# Editing a nanobody against DNA topoisomerase IV

One tyrosine did double duty at this site on DNA topoisomerase IV from Bacteroidota: it touched a phenylalanine in the starting nanobody's CDR3 loop and hydrogen-bonded to the backbone of the next residue.

Target sequence: MRFFYLLLLLTLLSCYSTTRNCKDFKTGEFYSEVIIGDVLYKSTFSRSKNLQVEIYNKKTDSSQLRWINDCEVVFKTINPKNMAEQKDIHLKILTTTDSSYTYEYSYVGEIKKQKGIAYRVK

Starting nanobody: EVQLVESGGGLVQPGGSLTLSCAASGSVDNIITTAWYRQAPGKKRELVAGIDRDGITTYMDSVKGRFTISRDNAKNSVYLQMNSLRAEDTAVYYCAAFVYIRAGFPLQYWGQGTLVTVSS

Modelled complex:
């Protein structure tokens, strides 16, 4: 019986380790996909420790990043062009694979979340 | 945050007409596109019609010429005029508002839905 509990404990550690590794996605180059009502929205972005630069429809947006913890980050738009861009975005990584993550986001303080997936490019 | 309330659903005979309304409240100045979706039982939710900030409209092929989407900015409301209704138009109709926070972060809010039943 004691050996079965040890084996079970080891499998749990392995499963936990492979399911969620948010630190691997704090930097790199990515593209994201968000589906809203059967419409697919794509963007590409580069992320470093405290900066994300994102391209969508030939427009470039930059954000200052503040990581609350390994899996949650707040985006503050650099040089916002309108009232919508002045509001901060909260993003939470939900699941990870070796090369992708699922996430949810909203304005900071809002309850309803939108979901997406991001894939590492390089 | 945006809240959406649909109204105007009901029971109608084939060939009849209904007008659906979607009243928006909250941060309505941030809405870029408002759209109607529908979902019949056991089916995927599908885009029916949309209207953007510039007044540009889109329609699914099966409703072109029968449905008209319009907007009243003073009332923060979007309407779907449905004419020549058919049995296949029977569904729960949902209003959705698209808010584009910035590049790569679309955000969408949904109403609770309004039932349209077309029965002979």
């Amino acid at each position: 019986m004691r050996f079965f509990y040890l084996l079970l404990l080891l499998t749990l550690l392995s499963c936990y380790s492979t399911t969620r590794n948010c630190k691997d996605f704090k930097t790199g180059e990515f593209y994201s996909e968000v589906i809203i009502g059967d419409v697919l929205y794509k963007s590409t972005f580069s992320r470093s420790k405290n900066l994300q630069v994102e391209i969508y429809n030939k427009k470039t947006d930059s954000s200052q990043l503040r990581w609350i913890n390994d899996c949650e980050v707040v985006f503050k738009t650099i040089n916002p062009k309108n009232m919508a861009e002045q509001k901060d975005i909260h993003l939470k990584i939900l699941t990870t694979t070796d090369s992708s993550y699922t996430y949810e986001y909203s304005y900071v303080g809002e309850i309803k979340k939108q979901k997406g997936i991001a894939y590492r490019v390089k | 945050e945006v809240q959406l309330v649909e109204s105007g659903g009901g029971l109608v005979q084939p060939g009849g007409s209904l007008t659906l309304s979607c009243a928006a409240s909250g941060s309505v100045d941030n809405i870029i596109t408002t759209a109607w979706y529908r979902q019949a039982p056991g089916k995927k939710r599908e885009l029916v019609a949309g209207i953007d900030r510039d007044g540009i409209t889109t329609y699914m092929d099966s409703v072109k010429g029968r449905f008209t989407i319009s907007r009243d900015n003073a009332k923060n409301s979007v309407y779907l005029q449905m004419n020549s209704l058919r049995a296949e138009d029977t569904a729960v109709y949902y209003c959705a508002a698209f808010v584009y926070i910035r590049a790569g972060f679309p955000l969408q809010y949904w109403g609770q839905g309004t039932l349209v039943t077309v029965s002979s």

That tyrosine was target Y105. Numbering is sequential along each chain, not by an antibody scheme. All structures and binding outcomes here were computed, and none was measured.

## Step 1: F105L

F105L was predicted to bind about as well as the start. The binder's F105 had rested against target F75, I89, L91 and Y105, a broad hydrophobic patch. The variant could not be placed reliably, so contacts cannot explain the tie. The start remained the running best.

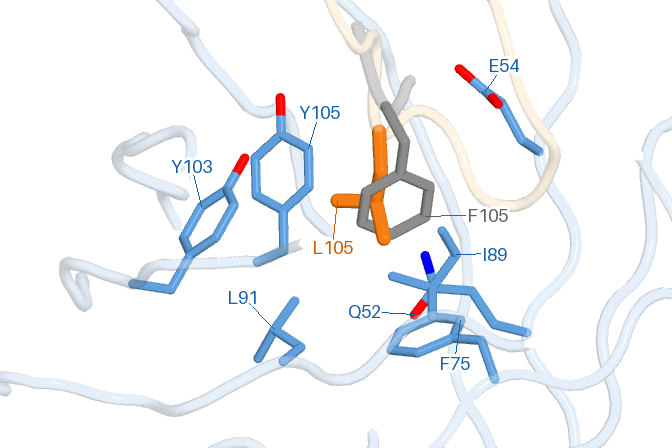
F105L, with the old side chain gray, the new one orange and target residues including F75, L91 and Y105 blue. Dashes in these pictures mark polar contacts in a single prediction; the description keeps to bonds found in a majority of the models.

## Step 2: Q108L

Predicted binding after Q108L remained comparable. Glutamine and leucine both lay against target I36, so making this CDR3 contact more hydrophobic apparently added little. The edit was dropped.

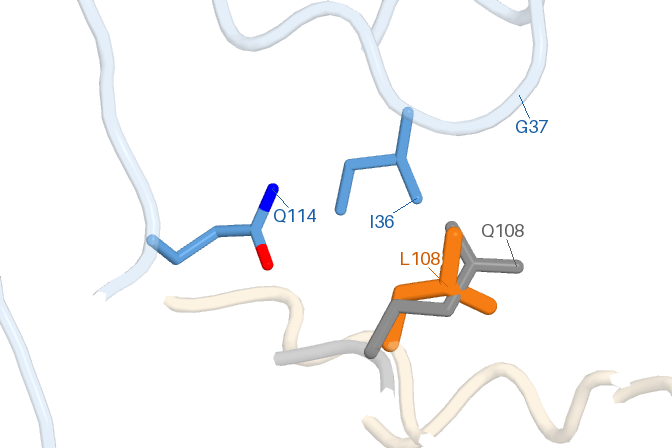
Q108L beside target I36, G37 and Q114.

## Step 3: I101V

Introducing I101V left modelled binding steady. Although one carbon smaller, valine kept isoleucine's contacts with target I89 and Y107, while the binder's neighbouring R102 lost touch with target I89. The extra carbon seemed dispensable, but I101 stayed.

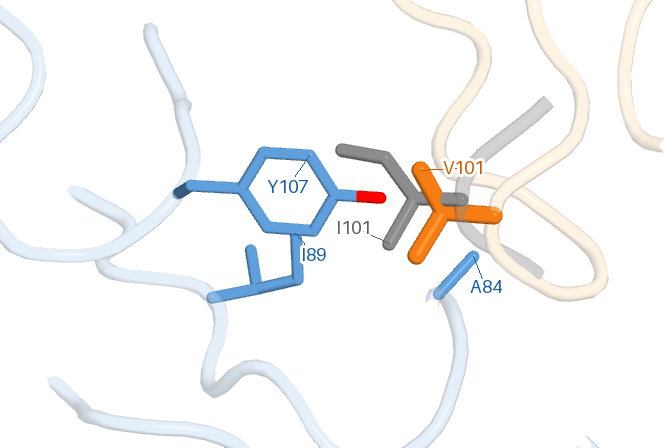
I101V with target A84, I89 and Y107.

## Step 4: I101R+Q108H

The I101R+Q108H variant was expected to bind on par with the running best. Arginine retained the packing against target I89 and Y107 and added hydrogen bonds to target T77 and the K87 backbone. Histidine kept target I36 and reached Q114. However, the binder's R102 left target I89, and its A103 left target D61. Gains and losses may have cancelled, and neither edit was kept.

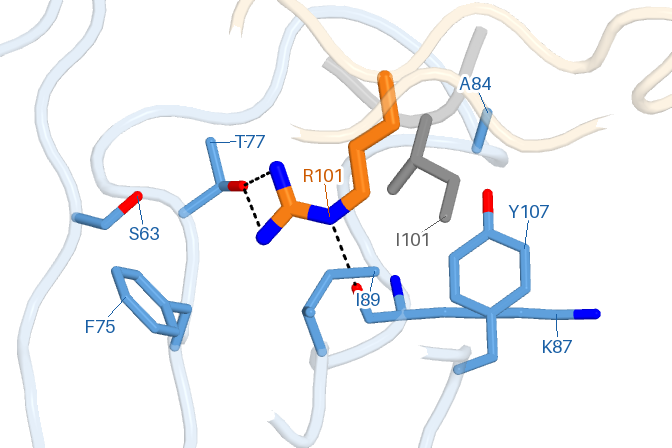
I101R among target T77, K87, I89 and Y107.

## Step 5: I101Y+P106L

With I101Y+P106L, the nanobody was predicted to bind about equally well. Its I101 had touched target I89 and Y107, while its P106 had met target V34, I36 and Y41 and supplied the backbone bond to target Y105. The variant's placement was too uncertain to show what replaced these contacts. The start was retained.

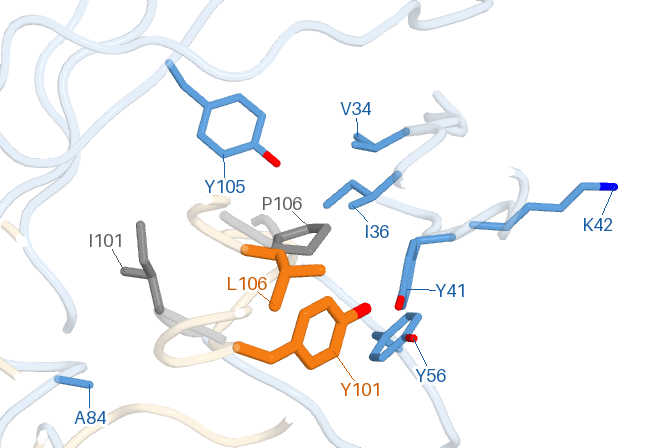
I101Y+P106L laid onto the earlier design's pose, near target V34, I36, Y41 and Y105.

## Step 6: R102G+Q108M

R102G+Q108M greatly improved predicted affinity and became the running best. Arginine had lain against target D61 and I89 and hydrogen-bonded to S63, whereas glycine only grazed the surface. Methionine preserved the contact with target I36 and added G37.

The nanobody shifted. Its A103 left target D61, but in CDR1, N30 gained hydrogen bonds to target N82 and E85, and I32 met target Y41. Replacing a bulky residue with flexible glycine may have allowed a better overall fit, though neither edit was tested alone.

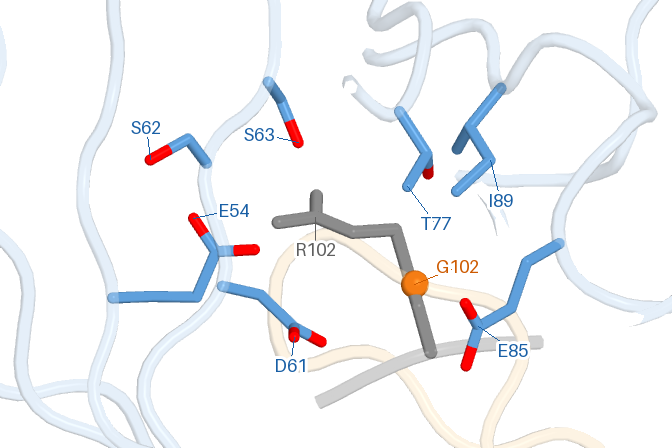
R102G near target D61, S63, E85 and I89.

## Step 7: F98L+L107M

Against the running best, F98L+L107M was computed to bind worse and was set aside. At the base of CDR3, leucine kept target I36 and Y41 but lost V39. Methionine held target Y105 while trading Y107 for S106 and Q114. The binder also lost I32's packing on target Y41 and A103's backbone bond to target E54. Either edit could have been responsible.

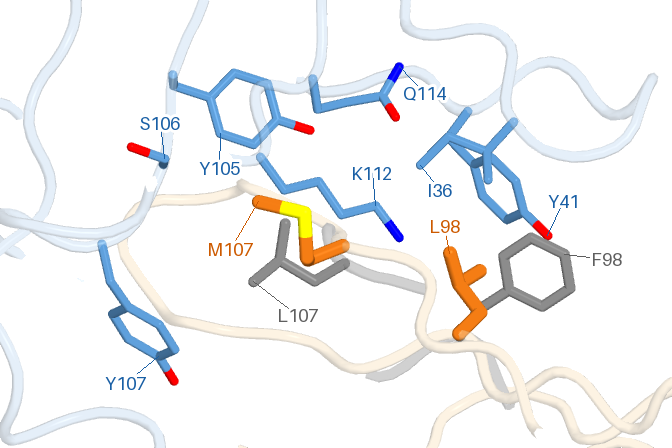
F98L+L107M with target I36, Y41, Y107 and Q114.

## Step 8: R53S+F105L

Modelled binding improved after R53S+F105L, and both edits were carried forward. In CDR2, R53 had placed a positive charge close to target K59. Serine removed that pairing and hydrogen-bonded to target N57. The binder's L105 kept target Y103 and Y105 but gave up F75, I89 and L91.

Relief of charge repulsion is a plausible explanation, since F105L alone had been neutral. That test used a different background, however, so the credit remains uncertain.

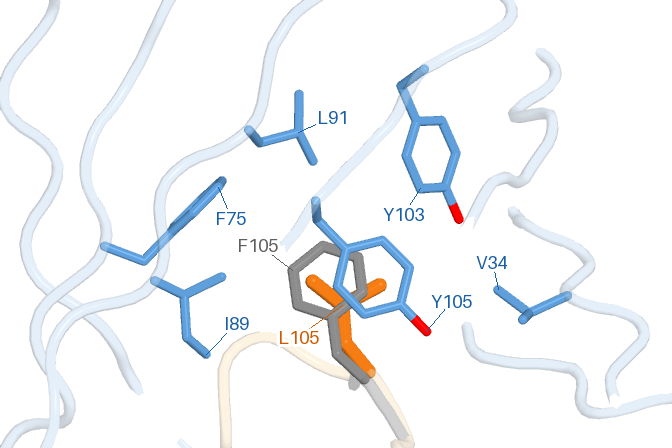
F105L among target F75, I89, L91, Y103 and Y105.

## Step 9: N30S+S53T

Introducing N30S+S53T left predicted binding about the same. The shorter S30 still bonded to target N82 but no longer reached E85, and threonine lost serine's bond to target N57. The binder's S27 also parted from target A84. The contacts do not explain why these losses cost so little. Neither edit was kept.

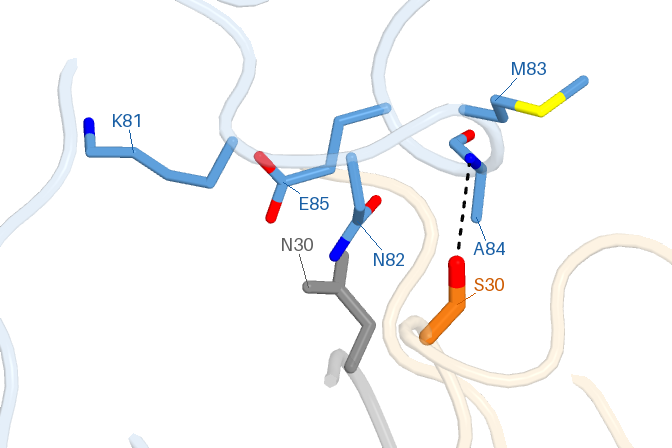
N30S beside target N82, A84 and E85.

## Step 10: G102D+L105F

For G102D+L105F, expected binding was far weaker than the running best's, and the pair was discarded. Phenylalanine regained target F75, I89 and L91, but aspartate put a negative charge near target D61 and E85, where glycine had made little contact. The nanobody moved, and CDR1 lost its bonds to target N82 and A84. Repulsion seems the likelier cause, although it was not isolated.

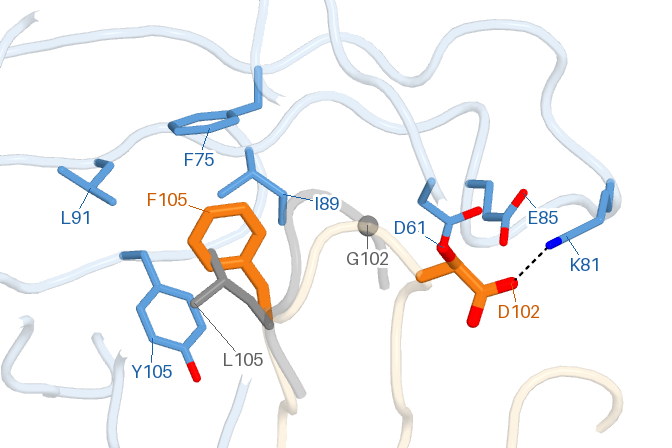
G102D+L105F with target D61, F75, E85 and I89.

## Step 11: F98V

With F98V, the nanobody was predicted to bind worse, so the edit was dropped. Valine touched target I36 and Y41 but missed V39. Farther away, the binder's N30 lost its bond to target E85, and its Y100 lost one to target D61. A short side chain branching close to the backbone may have changed how the loops sat.

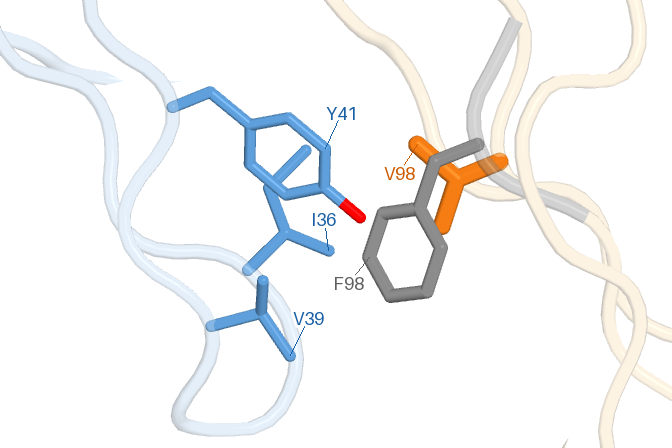
F98V against target I36, V39 and Y41.

## Step 12: S27M+Y100I

S27M+Y100I sharply worsened computed affinity and was not kept. In CDR1, methionine added packing against target M83 and Y107 but sacrificed serine's bond to the target A84 backbone. In CDR3, isoleucine kept target Y56 but lost tyrosine's packing and hydrogen bond with D61. Bonds from the binder's N30 and G104 also disappeared. Extra hydrophobic contact apparently could not replace this polar network.

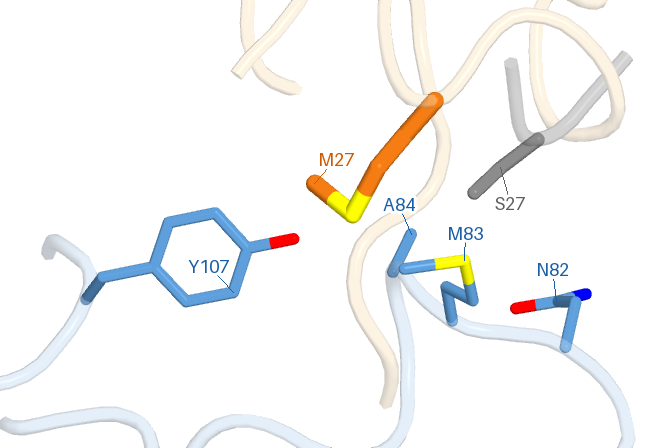
S27M near target N82, M83, A84 and Y107.

## Step 13: F98L

F98L alone was predicted to bind better and became the running best. Leucine kept target I36 and Y41 and gave up V39. Elsewhere, the binder's E1 gained target M83 and A84 and its S27 gained target N82, while its I101 lost target Y105.

Valine had made the same local contacts, so leucine's advantage may lie in how the rest of the nanobody settled. The result also casts suspicion on L107M in step 7, though the background had since changed.

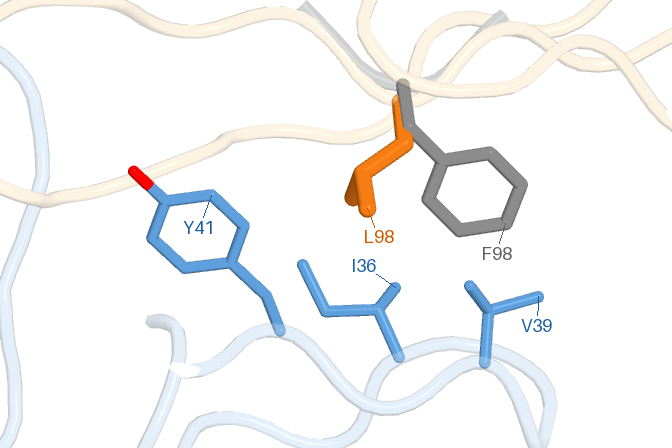
F98L against target I36, V39 and Y41.

## Step 14: A103P+L107M

Predicted binding deteriorated greatly after A103P+L107M, and both were discarded. The binder's A103 had made backbone hydrogen bonds to target Q52 and E54. Proline, which lacks a backbone NH and restricts loop shape, made neither, despite touching target E54, D61, S63 and F75. Methionine again left target Y107 for S106 and Q114. The pose shifted and the contacts gained in step 13 vanished, with either edit a plausible cause.

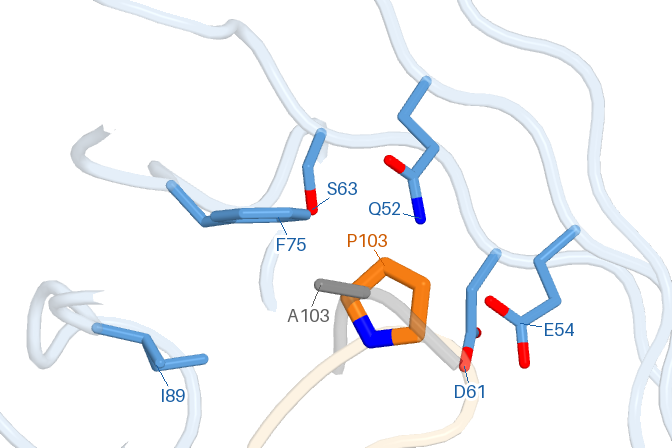
A103P among target Q52, E54, D61 and F75.

## Step 15: D29W+P106G

Introducing D29W+P106G gave much looser modelled binding, so the running best stood. In CDR1, aspartate had only brushed target Y56, while tryptophan reached target N82. Glycine preserved the backbone bond to target Y105 but lost proline's packing against V34 and Y41. Lost packing and a floppier CDR3 could explain the drop, as could the bulky tryptophan. The tie in step 5 cautions against calling proline essential.

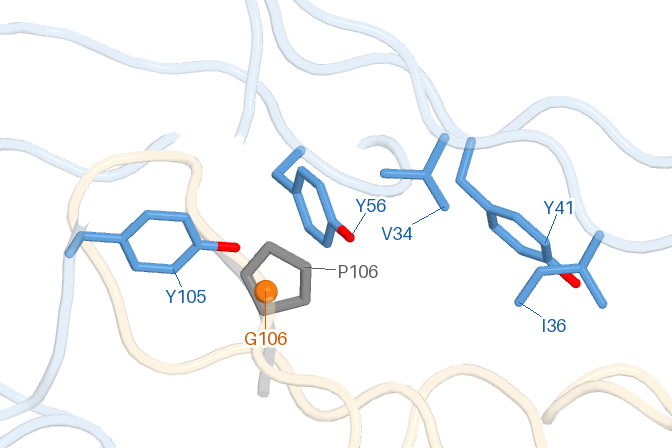
P106G beside target V34, Y41 and Y105.

## The overall best: R53S+F98L+R102G+F105L+Q108M

The design from step 13, which also carried the edits of steps 6 and 8, was the overall best. It was predicted to bind far better than the start, with a confidently modelled interface.

Final nanobody: EVQLVESGGGLVQPGGSLTLSCAASGSVDNIITTAWYRQAPGKKRELVAGIDSDGITTYMDSVKGRFTISRDNAKNSVYLQMNSLRAEDTAVYYCAALVYIGAGLPLMYWGQGTLVTVSS

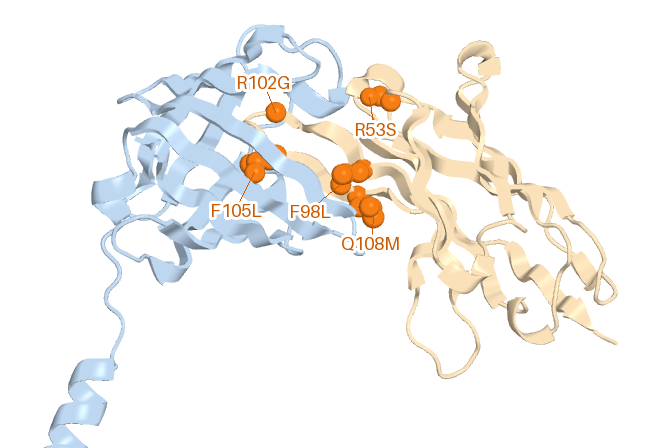
The final complex, with the target pale blue, the binder pale orange and side chains that differ from the start as orange spheres.

## What this target wants from a binder

The predictions favored a largely hydrophobic CDR3 spread across the target's strands. The binder's L98, P106 and M108 together covered target V34, I36 and Y41, while its I101, L105 and L107 covered target I89, Y103, Y105 and Y107. Leucine suited position 98 better than phenylalanine or valine in the later background. Positions 101 and 108 tolerated several side chains in the starting one.

Polar contacts accompanied that packing. The binder's Y100 bonded to target E54 and D61, and the backbone of its A103 and G104 engaged target Q52 and E54. Its E1, S27 and N30 held the target stretch from N82 to K87.

The favored designs had small, uncharged residues at position 102, near target D61 and E85, and at 53, near target K59. The predictions argued against like charges at those spots and against valine at 98. On the weaker evidence of paired edits, they also disfavored methionine at 107, proline at 103, D29W+P106G, and hydrophobic replacements for the hydrogen-bonding side chains at 27 and 100.